Researcher: What stands out at this site is a tryptophan, the only one in the patch of target that the binder covers. The target is a 4'-phosphopantetheinyl transferase family protein from Micrococcaceae, and the binder is a nanobody.
Target sequence: MTIVHWAVAAPPDEAELALLTAAELRRLSRLRMTGDRARFATATVLTKRAVAAELGIEPRSVELDRRCEHCGADHGRPRVPGSGLHLSIAHAGDVAGVAITRAGRIGLDVEPEAGGGVRDVAAQLLGDGERAATPADLLRYWVRKEALVKATGDGIGIGLRDVVVSAPQEPPRLISYLGRHLRARTVDLACRAGYLASVAVLTDHEVLVREEWSTR
Starting nanobody: QVQLQESGGGLVQAGGSLRLSCAASGRIYRINSMGWYRQAPGKERELVATISILGRKDYADSVRGRFTIARDNAKNTVYLQMNSLNPEDTAVYYCNAQVSYPAFDDEEDYWGQGTQVTVSS

This is the structural model for those sequences.
């Protein structure tokens, strides 16, 4: 079972701030925009609560390891060492989300439909056999491909044209990853009206996804 | 690491125009957002404009309609076309890039050293 937890991004209350570590509070204090602070705090609290539920522990006991595998800096994939859990965090607009599974490495992406501009990236996004009729089609390609790249974690130099997926109107499927077969499953997510979202899991098993909305 | 280099600042008379550029270099995974902030003497740094990798733009109310932000994703470069400048636009302008890493959803901010824009009356 793979669970995707969503929440509306909001400024954190005192109970939510109490769940953040000193390092997370310092990171929060460096964010200059109110919206960025709301998204980070909401995503972090949501993640700690989701992990706590999976492990049967208190949310304040959850410590997320964000050390980068490549450079050691504090911008890596969120992990809970020794837990068997795979995580991916995403946020955009007024939503924050965390995908959590035991099935394999996971990537989550979400984007608002509003805002335009996605046509400007079509040449960098679409492979030779991929066609998009509308901006919504382009955005569907974008979130599906971003979820896959986040799952692999291989980001440097990845051209999204070389991450080939099924057409937006078809069930989501990875066709080719950098010219090769990659064991992955993709699922389109509802999230909420006005957003497109996708999750990818590096596994050759079927992935059952449940989406849950959290209240404060 | 990511380095940001601004150019295009200078002295201009009120009503004039300037175009700022900022190029990002170094080990770049993905730049989700690029933008411009400014800081006048004795004031806090404030947002001027941002543009996402998808081309979604946002402007401060004080510059809307006068400034235009654009981005060249292939060159990791952001531009700010500043028209109808007035003395209140005088500030150091800082380039910002919000960089994400493949498995990490939160952005890290990188800042340029700033370029002075001075608008004389």
């Amino acid at each position: 079972m793979t669970i995707v937890h969503w929440a509306v991004a909001a400024p954190p209350d005192e109970a939510e701030l109490a769940l953040l570590t000193a390092a997370e509070l310092r990171r929060l204090s460096r964010l200059r925009m109110t919206g960025d602070r709301a998204r980070f705090a909401t995503a972090t609290v949501l993640t700690k609560r989701a992990v706590a539920a999976e492990l049967g522990i208190e949310p304040r006991s959850v410590e997320l390891d964000r050390r980068c595998e490549h450079c050691g800096a504090d911008h890596g994939r969120p992990r809970v060492p020794g837990s068997g859990l795979h995580l991916s965090i995403a946020h955009a607009g007024d939503v924050a989300g965390v995908a959590i599974t035991r099935a394999g490495r996971i990537g989550l992406d979400v984007e608002p439909e509003a805002g335009g501009g996605v046509r400007d990236v079509a040449a960098q996004l679409l492979g030779d056999g991929e066609r998009a009729a509308t901006p919504a089609d382009l955005l569907r390609y974008w979130v599906r491909k971003e979820a896959l790249v986040k799952a692999t974690g291989d980001g440097i130099g990845i051209g999204l044209r070389d991450v080939v997926v099924s057409a937006p109107q078809e069930p989501p499927r990875l066709i080719s990853y950098l010219g090769r077969h990659l064991r992955a499953r993709t699922v389109d997510l509802a999230c909420r009206a006005g957003y497109l979202a996708s999750v990818a899991v590096l596994t050759d098993h079927e992935v059952l996804v449940r989406e849950e909305w959290s209240t404060r | 690491q990511v380095q940001l280099q601004e150019s295009g600042g200078g002295l201009v008379q009120a009503g004039g125009s300037l175009r700022l550029s900022c190029a990002a270099s170094g080990r770049i995974y993905r730049i989700n957002s690029m933008g411009w902030y400014r800081q006048a003497p004795g004031k806090e740094r404030e947002l001027v404009a941002t543009i996402s990798i998808l081309g979604r733009k946002d402007y401060a109310d004080s510059v809307r309609g006068r400034f235009t932000i654009a981005r060249d994703n292939a060159k990791n470069t952001v531009y700010l076309q500043m028209n109808s400048l007035n003395p209140e636009d005088t500030a150091v302008y800082y380039c910002n890039a919000q960089v994400s890493y493949p498995a990490f959803d939160d952005e890290e901010d990188y800042w340029g050293q700033g370029t002075q824009v001075t608008v004389s009356s």
What holds the two together at the outset?

Modeller: The tryptophan is the target's Trp142, and the binder's Ile53 and Leu54, both in CDR2, pack against it. Nearby, the binder's Arg30 pairs with the target's Glu146, and its Arg56 pairs with Glu111. CDR3 covers a second area around the target's Arg27, Arg66 and His75. Numbering runs sequentially along each chain. No laboratory affinities support any of this: the structures and the binding outcomes alike are predictions.

Researcher: Take Y101I together with F104E, both in CDR3. Tyr101 packs on the target's His75, and Phe104 lies against Arg27, Arg66, His75 and Gly76.

Modeller: This variant is predicted to leave binding about where it was, so the parent sequence stays. Ile101 hardly reaches His75. Glu104 forms a salt bridge with the target's Arg79 but sits near the like-charged Glu69, and the modelled pose shifts. The gains and losses may roughly cancel.

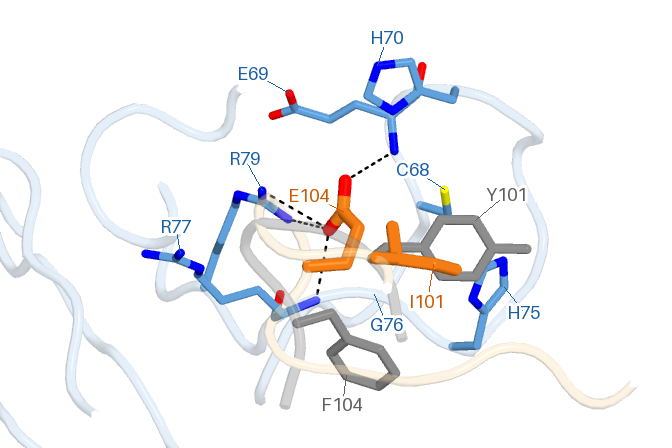
Close-up of Y101I and F104E, with old side chains in gray, new ones in orange and target residues including Glu69, His75 and Arg79 in blue. Throughout, dashed lines are the polar contacts of just the one model drawn; a bond that most other predictions lack is treated as absent in the text.

Researcher: What about F104S alone, replacing that same broad aromatic contact with a small polar residue?

Modeller: The swap is predicted to boost binding, and Ser104 is carried forward. In the model it touches only the target's Gly76, far less than Phe104 covers. The listed contacts therefore don't explain the gain.

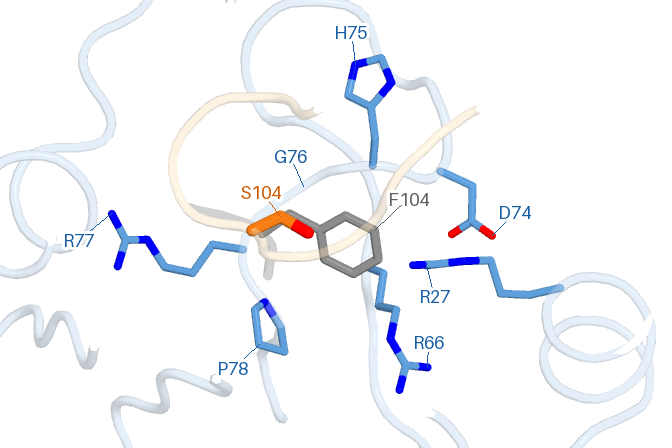
Close-up of F104S, with the target's Arg27, Arg66, His75 and Gly76 among the residues drawn.

Researcher: Next door is D105Y. Asp105 has a salt bridge with the target's Lys150 and a hydrogen bond to the backbone of His91, though the target's Asp109 is close by with the same charge.

Modeller: D105Y is computed to be unfavorable, and Asp105 stays. Tyr105 packs on the target's Phe40, Ala43, Arg66 and Ile89, and its side chain hydrogen-bonds to Thr44 and Arg66. Losing the charge pair with Lys150 probably costs more than these contacts return.

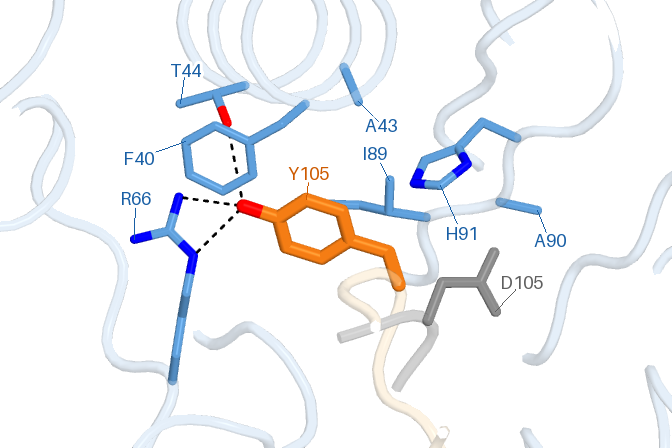
Close-up of D105Y beside the target's Phe40, Thr44, Arg66 and His91.

Researcher: Now V99I with E108D. Val99 has no steady contact with the target, and Glu108 only grazes His75.

Modeller: Together they are expected to enhance affinity, and both join the parent sequence. Ile99 still makes no steady contact, while Asp108 gains a salt bridge with the target's Arg27. That new charge pair is a likely contributor, but the two swaps aren't tested apart.

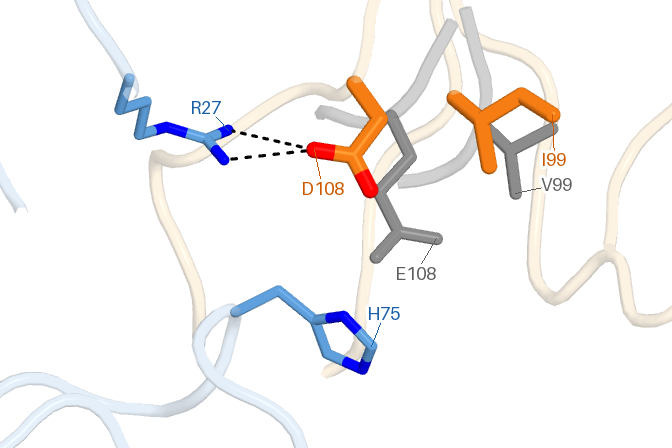
Close-up of V99I and E108D, with the target's Arg27 and His75.

Researcher: Y29I plus R56K moves to CDR1 and CDR2. What do the old residues do?

Modeller: Tyr29 has no steady contact in this parent. Arg56 has a salt bridge with the target's Glu111, hydrogen-bonds to the backbone of Pro112, and packs on Gly115 and Leu139. The variant is predicted to diminish binding severely, so neither swap is kept. Lys56 retains only the Gly115 contact, and Ile29 merely brushes Gly155. Asp108 also loses its salt bridge with Arg27. Losing the Glu111 pair probably matters, though the swaps come as a pair.

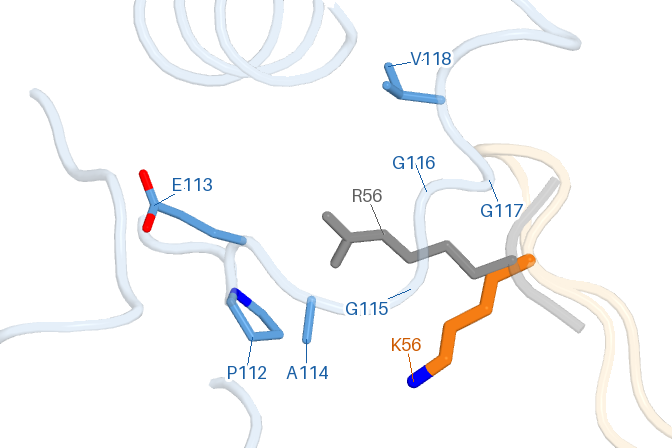
Close-up of R56K, with the target's Pro112, Ala114, Gly115 and Gly116 among the residues drawn.

Researcher: L54M exchanges one greasy residue for another. Leu54 packs on the target's Glu111 and Trp142.

Modeller: It is expected to reduce affinity, and Leu54 stays. Met54 keeps Trp142 and touches Leu139 instead of Glu111. Elsewhere, some contacts appear and others vanish. With side chains so alike in size and polarity, the contacts don't settle why methionine does less well.

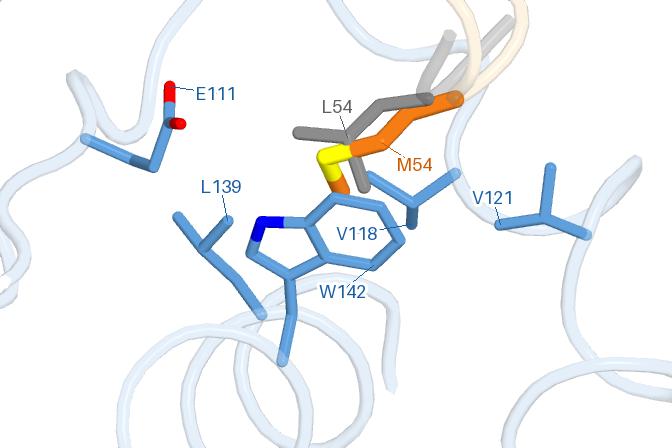
Close-up of L54M near the target's Glu111, Leu139 and Trp142.

Researcher: D106L and E107T come together and remove two negative charges from CDR3. Asp106 has salt bridges with the target's Arg27 and Arg66, and the backbone of Glu107 hydrogen-bonds to Arg27.

Modeller: The pair is computed to be strongly favorable, and both swaps are carried forward. Leu106 packs on the target's Arg27, Phe40, Arg66 and His75, while Thr107 keeps the backbone hydrogen bond to Arg27. A greasy side chain probably suits the surface beside Phe40, but this variant can't divide the credit between the two positions.

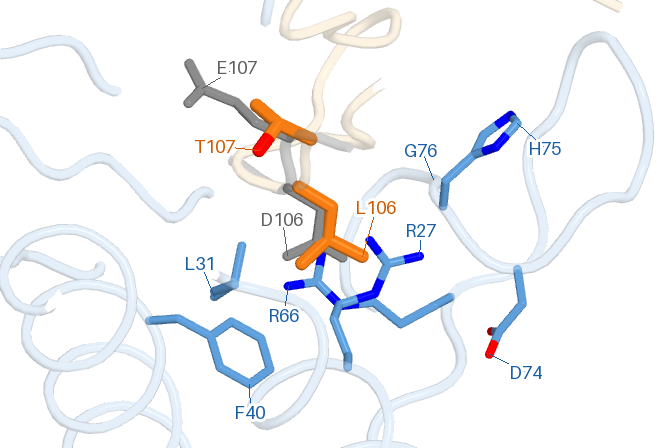
Close-up of D106L and E107T, with the target's Arg27, Phe40, Arg66 and His75 among the residues drawn.

Researcher: P102E with L106I, then. Pro102 packs on the target's His70 and Gly155, and Leu106 has the four contacts just described.

Modeller: Binding is predicted to diminish, and the parent sequence is unchanged. Ile106 touches the same four residues as Leu106. Glu102 hydrogen-bonds to the backbone of the target's Glu69 and Arg77, yet its charge lies close to that of Glu69. Repulsion there may contribute, though the isoleucine isn't cleared by a joint test.

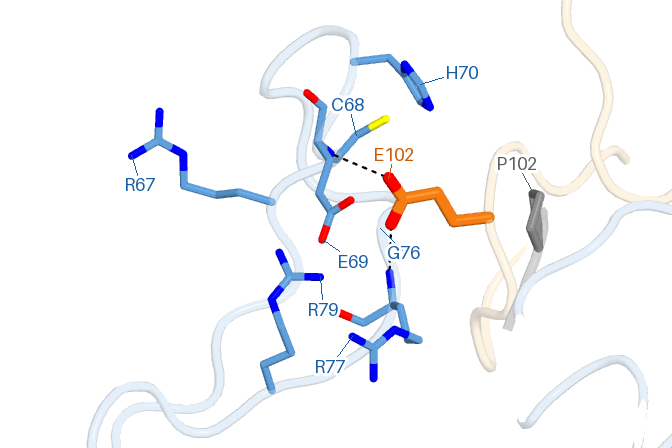
Close-up of P102E, with the target's Cys68, Glu69, His70 and Arg77 among the residues drawn.

Researcher: Y101W swaps one aromatic residue for a larger one. Tyr101 still packs on the target's His75.

Modeller: No real change in affinity is expected, and Tyr101 stays. Trp101 packs on His75 too, so the local contact survives. Away from the swap, the binder's Asn73 loses a hydrogen bond to the target's Gln124. Keeping an aromatic ring against His75 probably accounts for the similar result.

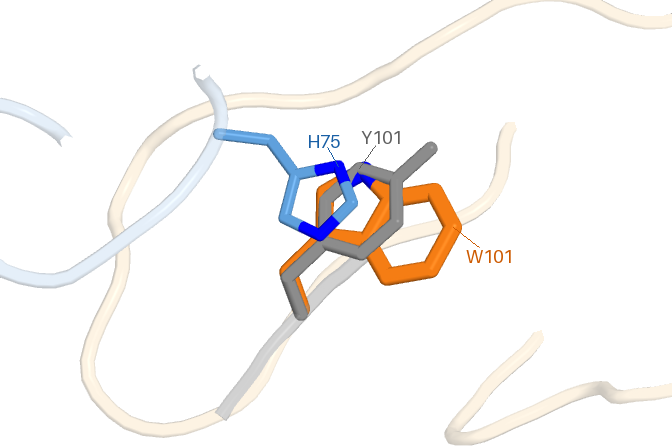
Close-up of Y101W against the target's His75.

Researcher: How about R30K in CDR1? Arg30 has its salt bridge with the target's Glu146 and a hydrogen bond to the backbone of Gly157.

Modeller: This swap is computed to be neutral, near enough, and Arg30 remains. Lys30 keeps the salt bridge but not the Gly157 hydrogen bond. The preserved positive charge is the likely reason so little changes.

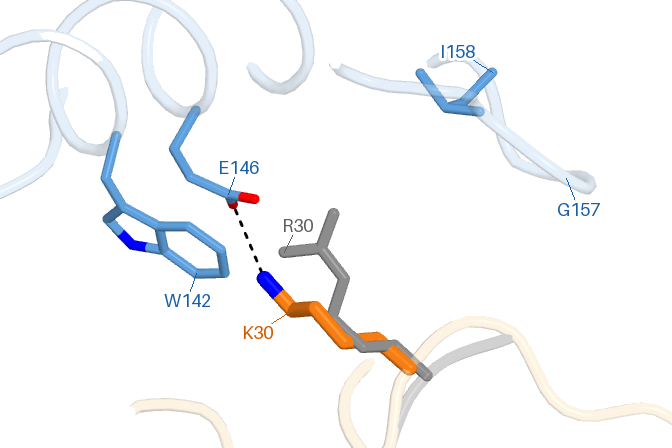
Close-up of R30K, with the target's Trp142, Glu146, Gly157 and Ile158.

Researcher: R56S and S104W put a small residue in CDR2 and a large one in CDR3. What is there beforehand?

Modeller: Arg56 has its salt bridge with the target's Glu111, hydrogen bonds to the backbone of Pro112 and Ala114, and packing on Pro112 and Gly115. Ser104 hydrogen-bonds to the backbone of His75 and Gly76. The double swap is predicted to diminish binding sharply, and neither change is kept. Ser56 scarcely touches Gly115, and Trp104 moves onto Val149 and Lys150. Serine can't replace arginine's charge near Glu111, a probable part of the loss, but the share due to tryptophan is unknown.

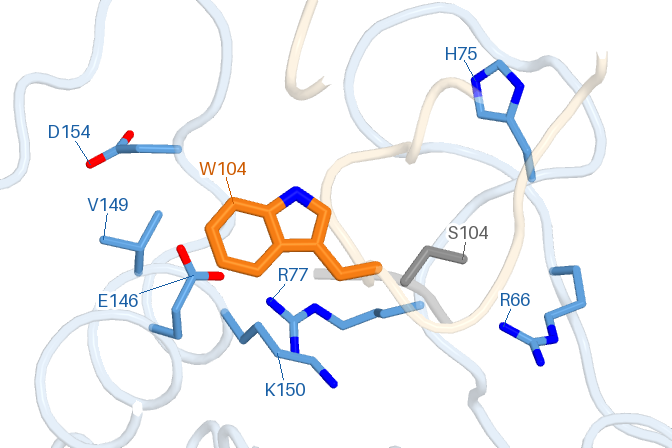
Close-up of S104W, with the target's His75, Val149 and Lys150 among the residues drawn.

Researcher: Back at position 101, Y101D places a small negative residue where tyrosine packs on the target's His75.

Modeller: Y101D is computed to be unfavorable, so Tyr101 stays. Asp101 still packs on His75 and adds a hydrogen bond to His70. Farther off, Arg30 loses its hydrogen bond to the Gly157 backbone, and Ile53 loses its contact with Ile158. The local contacts don't explain the drop.

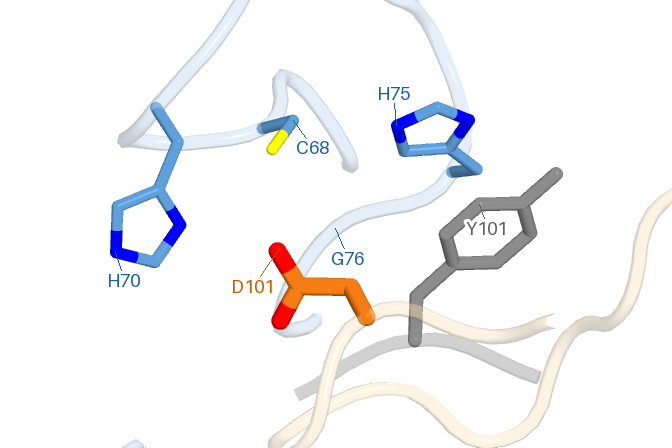
Close-up of Y101D, with the target's Cys68, His70, His75 and Gly76.

Researcher: Y29Q and L106D change CDR1 and CDR3 at once. Tyr29 now packs on the target's Gly155, Ile156 and Gly157, and Leu106 on Arg27, Phe40, Arg66 and His75.

Modeller: The pair is expected to reduce affinity drastically, and the parent sequence stands. Gln29 only skims Gly155 and Gly157. Asp106 has a salt bridge with Arg27 but loses Phe40, Arg66 and His75. Both sites shed packing, which probably hurts, and the test doesn't separate them.

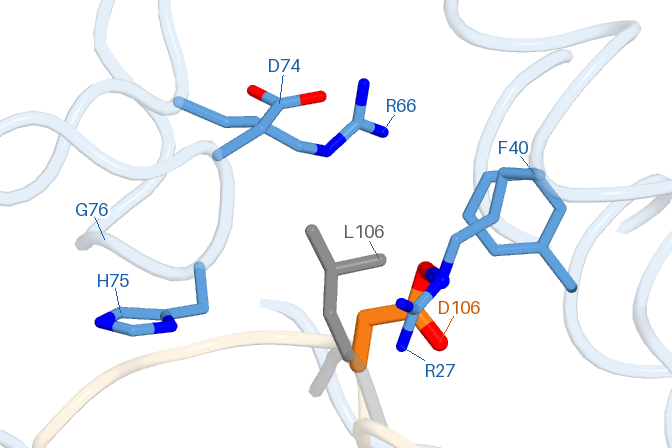
Close-up of L106D, with the target's Arg27, Phe40, Arg66 and His75 among the residues drawn.

Researcher: A103L with L106R adds bulk at one position and positive charge at the other. Ala103 packs on the target's Arg77 and Lys150.

Modeller: This combination is predicted to diminish binding by a wide margin, and it isn't adopted. Leu103 keeps both contacts and adds Gly153. Arg106 stays on Arg27 and His75 and hydrogen-bonds to the backbone of Asp74, but loses Phe40 and Arg66. Placing positive charge beside Arg27 is a plausible problem, although leucine's part remains open.

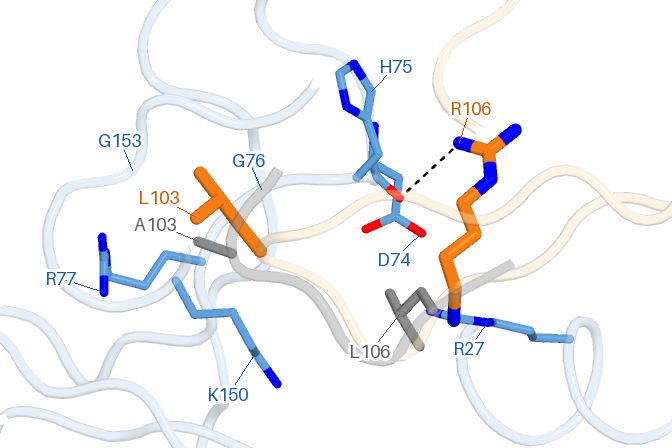
Close-up of A103L and L106R, with the target's Arg27, Asp74, Arg77 and Lys150 among the residues drawn.

Researcher: I53M plus L106A touches both greasy areas. Ile53 packs on the target's Trp142 and Ile158, while Leu106 has its usual four partners.

Modeller: The variant is computed to be unfavorable, and both original residues stay. Met53 keeps Trp142 but loses Ile158. Ala106 reaches only Arg27 and His75. The smaller alanine probably fills the area by Phe40 less well, but methionine may share the blame.

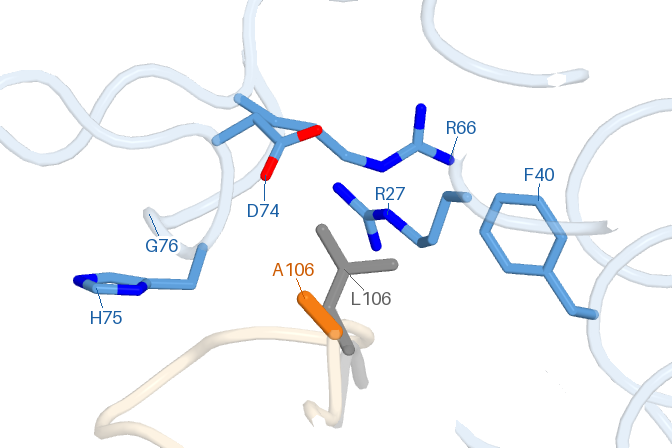
Close-up of L106A, with the target's Arg27, Phe40, Arg66 and His75 among the residues drawn.

Researcher: A103Y tests a large residue at 103 by itself, where alanine packs on Arg77 and Lys150.

Modeller: It is expected to reduce affinity, and Ala103 stays. Tyr103 spreads over the target's Cys68, His75, Gly76, Arg77 and Gly153, while the Lys150 contact goes. More contacts accompany a poorer prediction, so the count alone is no guide; the added bulk may fit badly here.

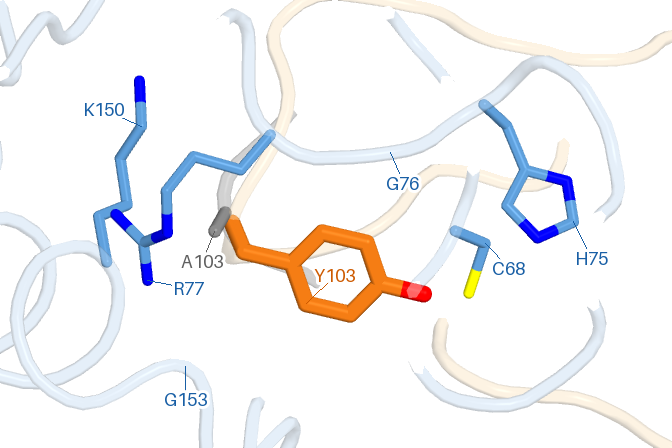
Close-up of A103Y, with the target's Cys68, His75, Arg77 and Gly153 among the residues drawn.

Researcher: And L106E, on its own, trades the leucine's packing on Arg27, Phe40, Arg66 and His75 for a negative charge?

Modeller: Binding is predicted to diminish, and Leu106 stays. Glu106 forms salt bridges with the target's Arg27 and Arg66 and still packs on Arg27 and Phe40, but loses His75. Since this swap stands alone, it suggests that charge pairing here doesn't make up for leucine's greasy packing.

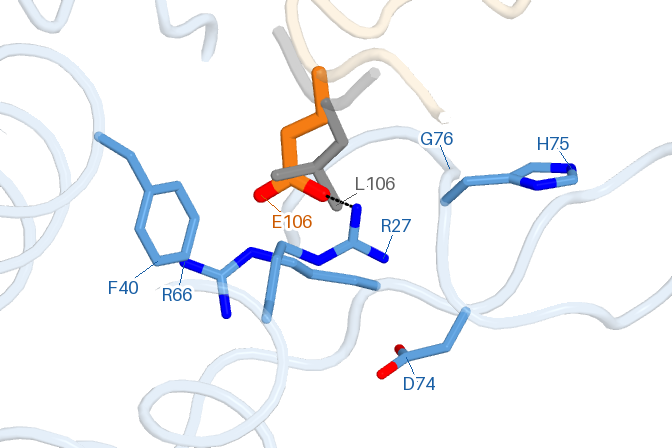
Close-up of L106E, with the target's Arg27, Phe40, Arg66 and His75 among the residues drawn.

Researcher: Which sequence comes out best overall?

Modeller: The parent sequence that holds through these last comparisons, with V99I, F104S, D106L, E107T and E108D. It is predicted to bind far better than the starting nanobody.
Best design: QVQLQESGGGLVQAGGSLRLSCAASGRIYRINSMGWYRQAPGKERELVATISILGRKDYADSVRGRFTIARDNAKNTVYLQMNSLNPEDTAVYYCNAQISYPASDLTDDYWGQGTQVTVSS

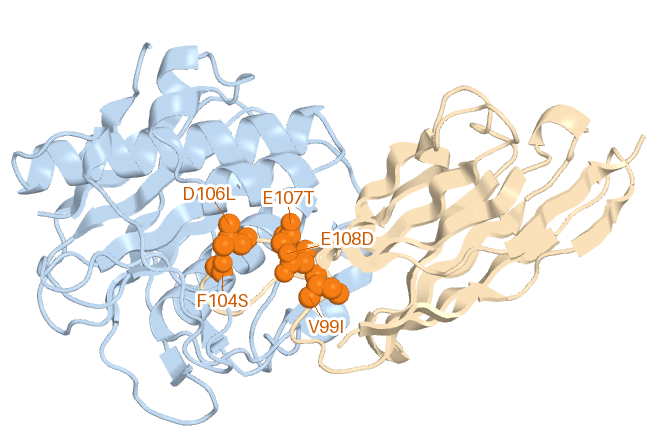
The whole final complex, with the target in pale blue, the binder in pale orange and the side chains that differ from the start as orange spheres.

Researcher: So what does this target want from a binder?

Modeller: The predictions favor a greasy side chain at 106, against the target's Arg27, Phe40, Arg66 and His75. Leucine is the best choice seen. Glutamate alone does worse, and alanine, aspartate and arginine all appear in losing pairs. Isoleucine is unresolved, because it comes with P102E.

In CDR2, they favor Leu54 over methionine against Trp142, and Arg56 beside Glu111. Lysine and serine at 56 both occur in sharply worse variants, though never alone. Position 30 seems to need a positive charge for Glu146, and arginine or lysine will do.

Elsewhere in CDR3, keep Asp105 for its charge pairing, which is with Lys150 when tyrosine is tried and with Arg66 in the final model. Asp108 pairs with the target's Arg27 and Arg30, though its benefit is tested only alongside V99I. Small residues look best at 103 and 104: tyrosine alone does worse at 103, and serine beats phenylalanine at 104. At 101, tyrosine and tryptophan are equivalent, while aspartate is worse.

What to avoid is charge in place of leucine at 106, bulk at 103, and loss of arginine at 56. Glutamate at 102, near Glu69, is also suspect. Positions 29 and 53 remain open, since their swaps are tested only in pairs.